Nanobody edits against a gammaproteobacterial TrkA C-terminal domain-containing protein

Target sequence: VTEEVVVKNHNAVGKRLAQLKLTDHGCFLTRVIRSQMEMPIDDNVVLNKGDVLQGSGDARRVKSIADRIGFISIHL

Starting nanobody, numbered sequentially like the target: QVQLVESGGGLVQPGGSLRLSCAASGFTIEDYSMGWYRQAPGKQRELVARFLGFLPSDYADSVKGRFTISGDNAKNTVYLQMNSLKPEDTAVYYCNALEATVLPGRDRPNYWGQGTQVTVSS

Here is the predicted structure of the unmutated complex.
């Protein structure tokens, strides 16, 4: 599945994008959005509250990441 | 210089417990996917557990419910608590560090410890 996850949780805010270890959890980023603009996908991006991470992977793994980082955005 | 130093292996009877430690230096474990692998004689090295920080850890099916991986960022150390040990758990256990990245296709250096022997025998 592909989902958008809004960064909210304090254990994610302030971390480098690579430190989330999404790839090792079997999830792959496709977009990073800040203030409604796409940002480059870069290991060294430091997460802000309200950043949106669009990623794909197995539905349960994406849900697990979303629950730890923030929440799945309802879009459309 | 990256170093991984394993400790805590030994001889234990079936049903027993051991706690393995992997002390890392030269990097912070927060920047790496830390894992435990094991290799029995004549077999291929296999993943036992992978520590992903605040994300859920991964376990081989054969150890789920018996083994627990954890990390202590302040000590830069990863642990493997092994309970209800069985003779088939006998192996050399290796600590592994794989640099974390969100970039597909990027080369990711692997670092390995020298291993610690775990023997489960009557």
């Amino acid at each position: 599945v592909t989902e958008e996850v809004v960064v909210k949780n304090h254990n994610a805010v302030g971390k480098r994008l690579a430190q989330l270890k999404l790839t090792d959890h079997g999830c792959f980023l496709t977009r990073v959005i800040r203030s409604q603009m796409e940002m480059p996908i870069d290991d060294n991006v430091v997460l802000n509250k309200g950043d949106v991470l669009q990623g794909s992977g197995d539905a349960r793994r994406v849900k697990s990441i979303a629950d730890r980082i923030g929440f799945i955005s309802i879009h459309l | 210089q990256v170093q991984l130093v394993e400790s805590g292996g030994g001889l234990v009877q079936p049903g027993g417990s051991l706690r393995l430690s992997c002390a890392a230096s030269g990097f912070t474990i927060e920047d790496y996917s830390m894992g435990w692998y094991r290799q029995a004689p004549g077999k291929q090295r296999e993943l036992v557990a992978r520590f992903l920080g605040f994300l859920p850890s991964d376990y081989a099916d054969s150890v789920k419910g018996r083994f627990t991986i954890s990390g202590d960022n302040a000590k830069n150390t990863v642990y493997l608590q092994m309970n209800s040990l069985k003779p088939e758990d006998t192996a050399v256990y290796y600590c592994n560090a794989l640099e974390a990245t969100v970039l597909p296709g990027r080369d990711r250096p692997n670092y390995w410890g020298q291993g610690t022997q775990v023997t489960v025998s009557s």

All structures and binding outcomes here were computed, not measured.

1. Thr101 to Arg with Arg108 to His gave a variant predicted to bind far more weakly than the starting template. In CDR3, Thr101 had hydrogen-bonded to target Thr23 and Asp43, while Arg108 formed a salt bridge with target Asp24. The variant could not be placed reliably, so neither edit could be singled out.

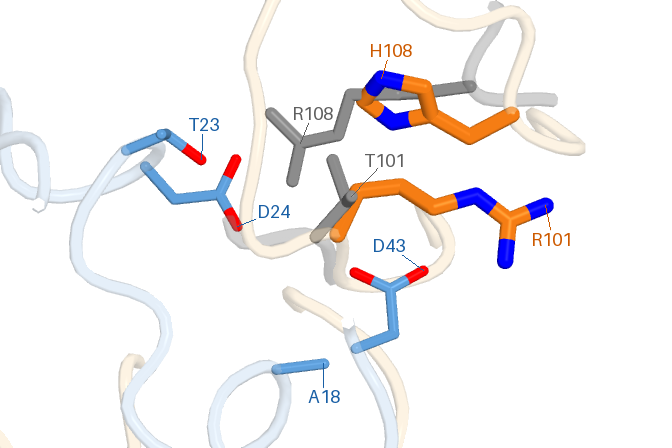
Thr101 to Arg and Arg108 to His near target Thr23, Asp24 and Asp43, with old side chains gray, new ones orange and target residues blue. Here and below, any dashes link polar atoms that lie close in one sampled model; the text goes by what most predictions agree on, which may be fewer bonds.

2. There was reason to expect that Leu52 to Arg with Leu103 to Phe made binding much weaker. Leu52 in CDR2 had rested against target Asp24 and His25, whereas Arg brought positive charge near target Arg61. Phe103 kept the old contacts with target Ile41 and Asp43, making repulsion at 52 the likelier culprit.

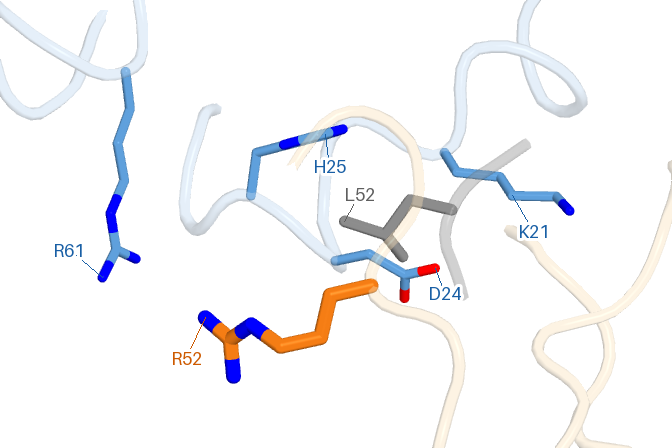
Leu52 to Arg, with target Asp24, His25 and Arg61.

3. Pro56 to Gln with Ala100 to Phe seemed, computationally, to hurt binding badly. Pro56 had lain against target His25 and Arg68, and Ala100 against target Ala18. No dependable binding pose emerged; lost loop rigidity or crowding could have been responsible.

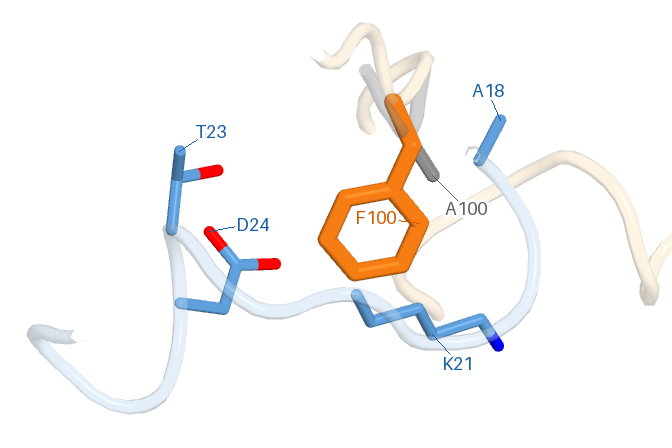
Ala100 to Phe, with target Ala18 and Lys21.

4. When Ser33 to Arg and Phe51 to Trp were introduced, predicted binding held about steady, and the template stayed. Arg33 in CDR1 added a salt bridge to the existing contact with target Asp24, while either ring at 51 only grazed target Lys21. The extra charge pair brought no evident net benefit.

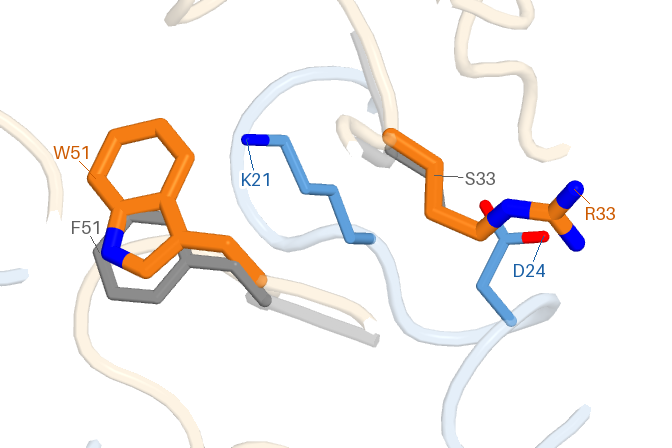
Ser33 to Arg and Phe51 to Trp, with target Lys21 and Asp24.

5. With Leu52 to Gly, the nanobody was modelled as a looser partner. Packing against target Asp24 and His25 dwindled to a faint touch on His25. Binder residues 33 and 56 gained hydrogen bonds, but these apparently could not replace a side chain filling that space.

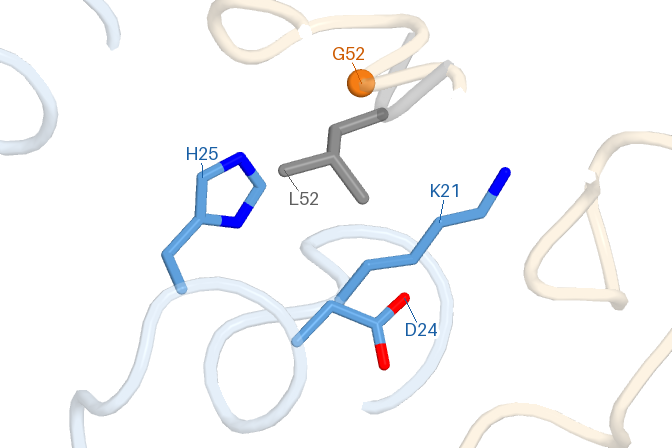
Leu52 to Gly, with target Asp24 and His25.

6. The variant combining Phe54 to Tyr and Val102 to Thr was expected to bind more weakly than the template. Tyr54 lost packing against target Asn11, Arg68 and Ile69. Thr102 gained a hydrogen bond to target Asp43 but stopped packing against it and Ile41. Both edits put hydroxyls into partly hydrophobic surroundings, and either may have been costly.

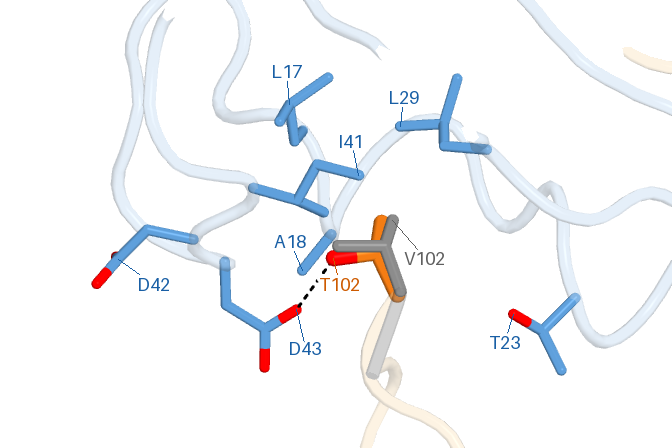
Val102 to Thr, with target Leu17, Leu29, Ile41 and Asp43.

7. The calculations suggested that Phe54 to Trp weakened binding. Trp kept most of the old contacts, including target Leu20 and Ile69, but lost Asn11, and binder Leu55 came away from target Arg68. The larger ring perhaps displaced the loop.

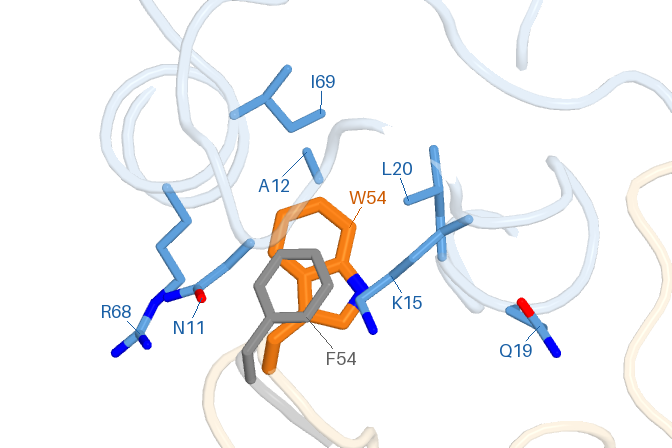
Phe54 to Trp, with target Asn11, Leu20, Arg68 and Ile69.

8. Ala100 to Leu appeared to do great harm to predicted binding. Where Ala had fitted against target Ala18, Leu left the complex without a trustworthy pose. Together with the earlier Phe variant, this suggested little room at 100.

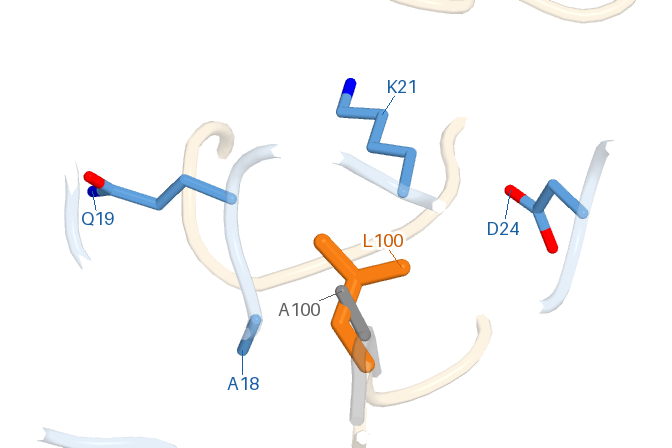
Ala100 to Leu, with target Ala18, Gln19 and Lys21.

9. When Asp31 to Glu went in, modelled binding declined. Glu preserved the salt bridge to target Arg16 and the hydrogen bond to Gln19, but neighboring binder Glu30 lost its bridge to target Lys15. The extra methylene may have shifted CDR1 enough to matter.

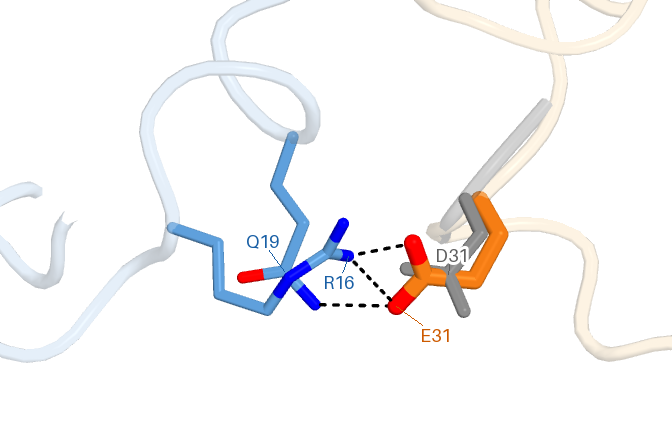
Asp31 to Glu, with target Arg16 and Gln19.

10. Tyr32 to Asp with Phe54 to Ile made for a looser predicted partner. Asp32 kept the backbone hydrogen bond to target Lys21. Ile54 retained target Asn11 and Leu20 and reached Ala12, but gave up packing against Lys15, Arg68 and Ile69. The cost could have come from that or from replacing the ring at 32 with a charge.

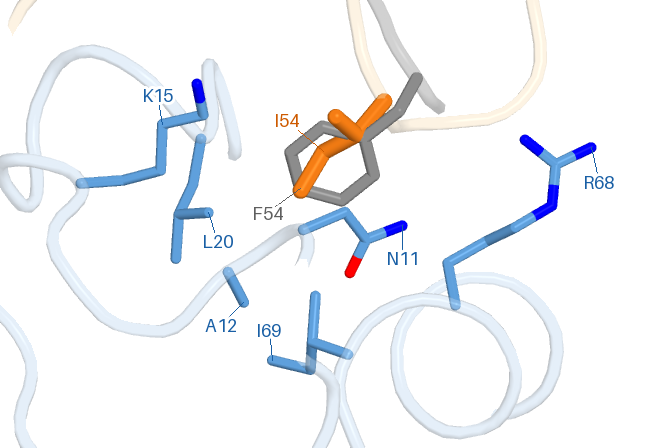
Phe54 to Ile, with target Asn11, Ala12 and Leu20.

11. The Leu52 to Phe variant was predicted to bind more strongly and became the template. The ring kept target Asp24 and His25 and extended to Lys21. Binder Ser33 and the Pro56 backbone gained hydrogen bonds to target Asp24 and His25, respectively, though some packing elsewhere was lost. Those bonds had also appeared with Gly, so broader, uncharged packing was the more plausible explanation.

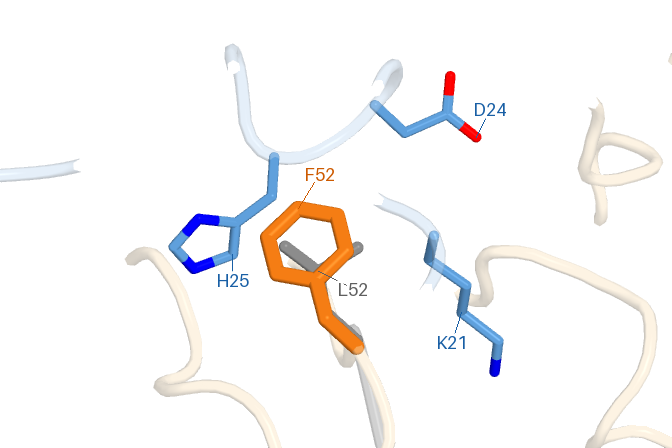
Leu52 to Phe, with target Lys21, Asp24 and His25.

12. There were computational grounds to expect much weaker binding from Pro56 to Gln with Val102 to Tyr. Gln56 traded packing on target Arg68 for a hydrogen bond to Ser64. Tyr102 bonded to the backbone of target Leu29 but left Leu17. The Thr101 backbone bond to target Thr23 and the Arg106 bridge to target Asp43 both disappeared, suggesting a disturbed CDR3.

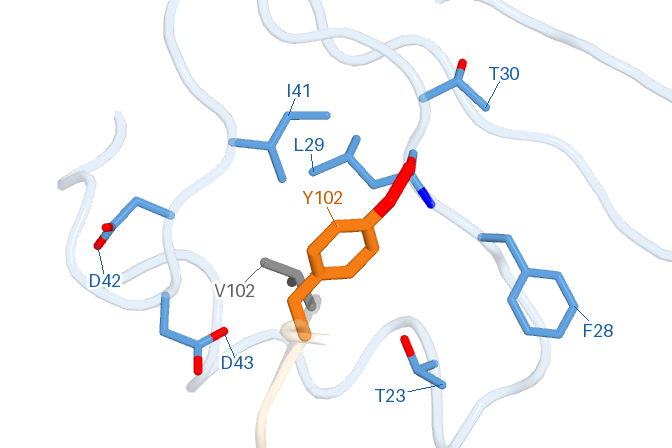
Val102 to Tyr, with target Leu29, Ile41 and Asp43.

13. Ser33 to Lys with Asp58 to Gln looked harmful to modelled binding. Lys33 still touched target Asp24, but without Ser's hydrogen bond or a new salt bridge. Neutral Gln58 forfeited the bridge to target Arg61, and binder Glu30 lost its own to target Lys15. Any of these losses could have contributed.

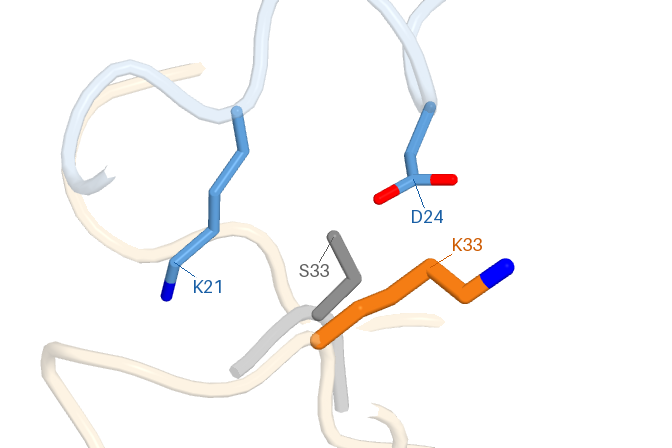
Ser33 to Lys, with target Lys21 and Asp24.

14. When Tyr32 to Phe and Ser33 to Thr were introduced, predicted binding improved, and both were carried forward. Phe32 maintained the backbone bond to target Lys21, and Thr33 still packed against and hydrogen-bonded to target Asp24. These unchanged contacts did not explain the gain.

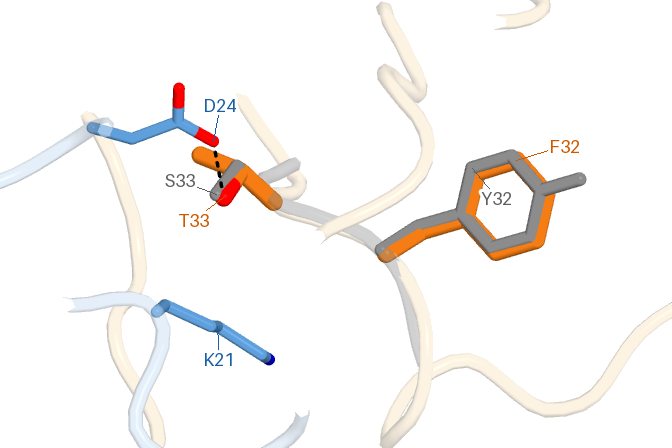
Tyr32 to Phe and Ser33 to Thr, with target Lys21 and Asp24.

15. Given Gly53 to Val and Val102 to His, the nanobody was expected to be a far looser partner. Val53, where Gly had only brushed target Lys21, made a backbone bond to target Arg68, while binder Phe54 lost its hold on that residue. His102 kept target Leu17 but shed packing against Ile41, Asp42 and Asp43. Either loop's rearrangement might have done the damage.

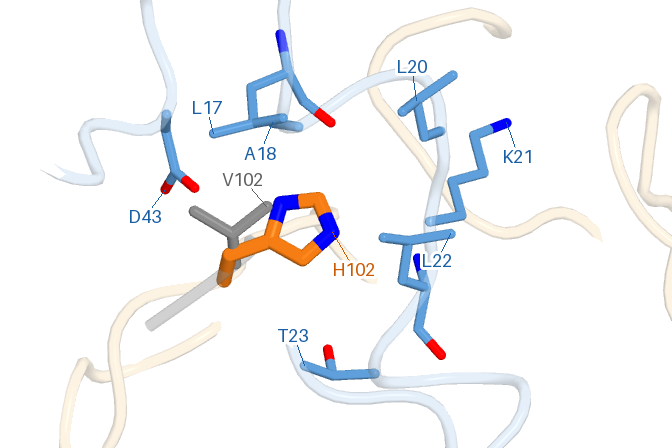
Val102 to His, with target Leu17 and Asp43.

16. The variant with Phe54 to Ile and Pro109 to Thr was computed to bind more strongly and became the template. Ile54 kept target Asn11, Ala12 and the backbone bond to Arg68, but packed less widely than Phe. Neither residue at 109 touched the target consistently, so contacts did not account for the gain. Ile54 had lost out alongside Asp32 on an earlier template, and its own contribution remained unresolved.

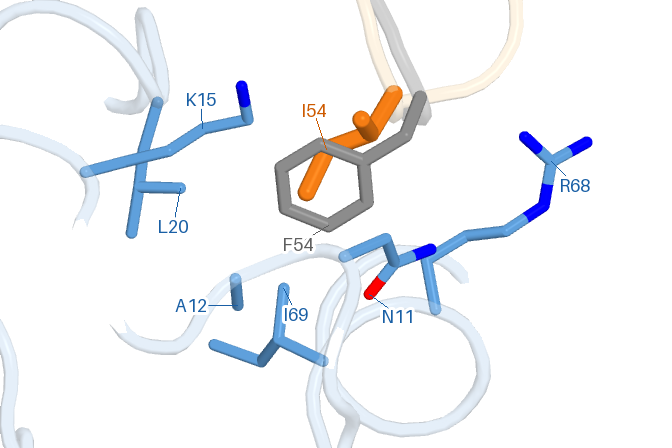
Phe54 to Ile, with target Asn11, Ala12 and Arg68.

17. Val102 to Tyr, on its own, was expected to weaken binding. Tyr added hydrogen bonds to the backbone of target Leu17 and Leu22 and packed more widely than Val. However, Thr101 again lost its bond to target Thr23, and Leu103 came off target Asp43. The ring probably made room at its neighbors' expense.

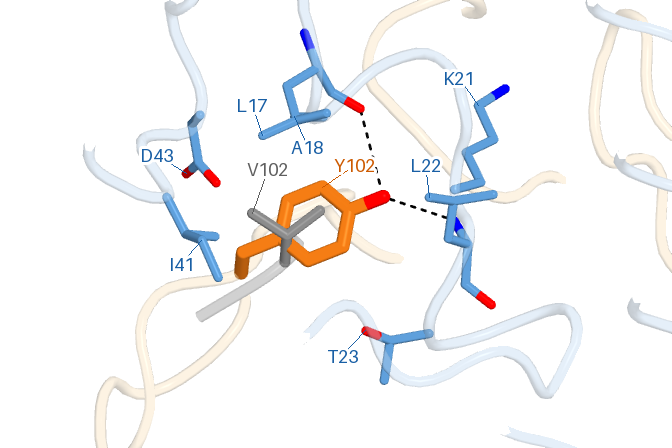
Val102 to Tyr, with target Leu17, Leu22, Thr23 and Asp43.

The best design overall was variant 16, carrying Phe32, Thr33, Phe52, Ile54 and Thr109. It had a confidently modelled interface and was predicted to bind far better than the starting nanobody.

Final sequence: QVQLVESGGGLVQPGGSLRLSCAASGFTIEDFTMGWYRQAPGKQRELVARFFGILPSDYADSVKGRFTISGDNAKNTVYLQMNSLKPEDTAVYYCNALEATVLPGRDRTNYWGQGTQVTVSS

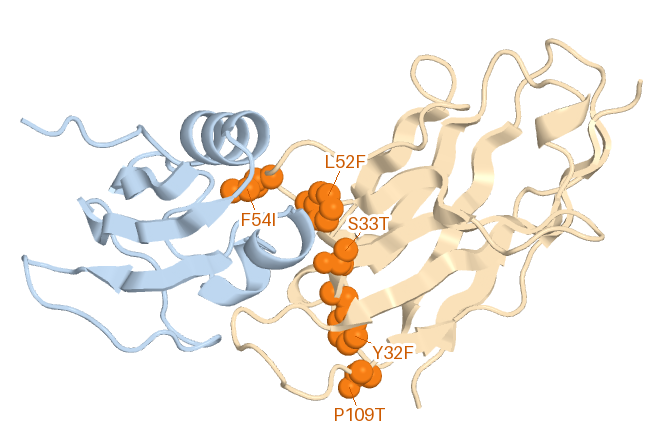
The final complex, with the target pale blue, the binder pale orange and side chains that differ from the start as orange spheres.

The predictions favored a broad, uncharged side chain at binder position 52, with Phe covering target Lys21, Asp24 and His25. They also favored small Ala100 against target Ala18 and compact, hydrophobic Val102 among target Leu17, Leu29 and Ile41. Position 54 accommodated Phe or Ile with a backbone bond to target Arg68. Phe32 with Thr33, and Ile54 with Thr109, were supported only as pairs.

Around that core, the favored designs kept binder Glu30, Asp31 and Asp58 opposite target Lys15, Arg16 and Arg61, and binder Thr101, Arg106 and Arg108 facing target Asp43 and Asp24. The predictions argued against Gly at 52, Trp at 54, Glu at 31 and added bulk at 100 or 102. Less certainly, since these came with other edits, they disfavored Arg at 52 and replacing Gly53 or Pro56.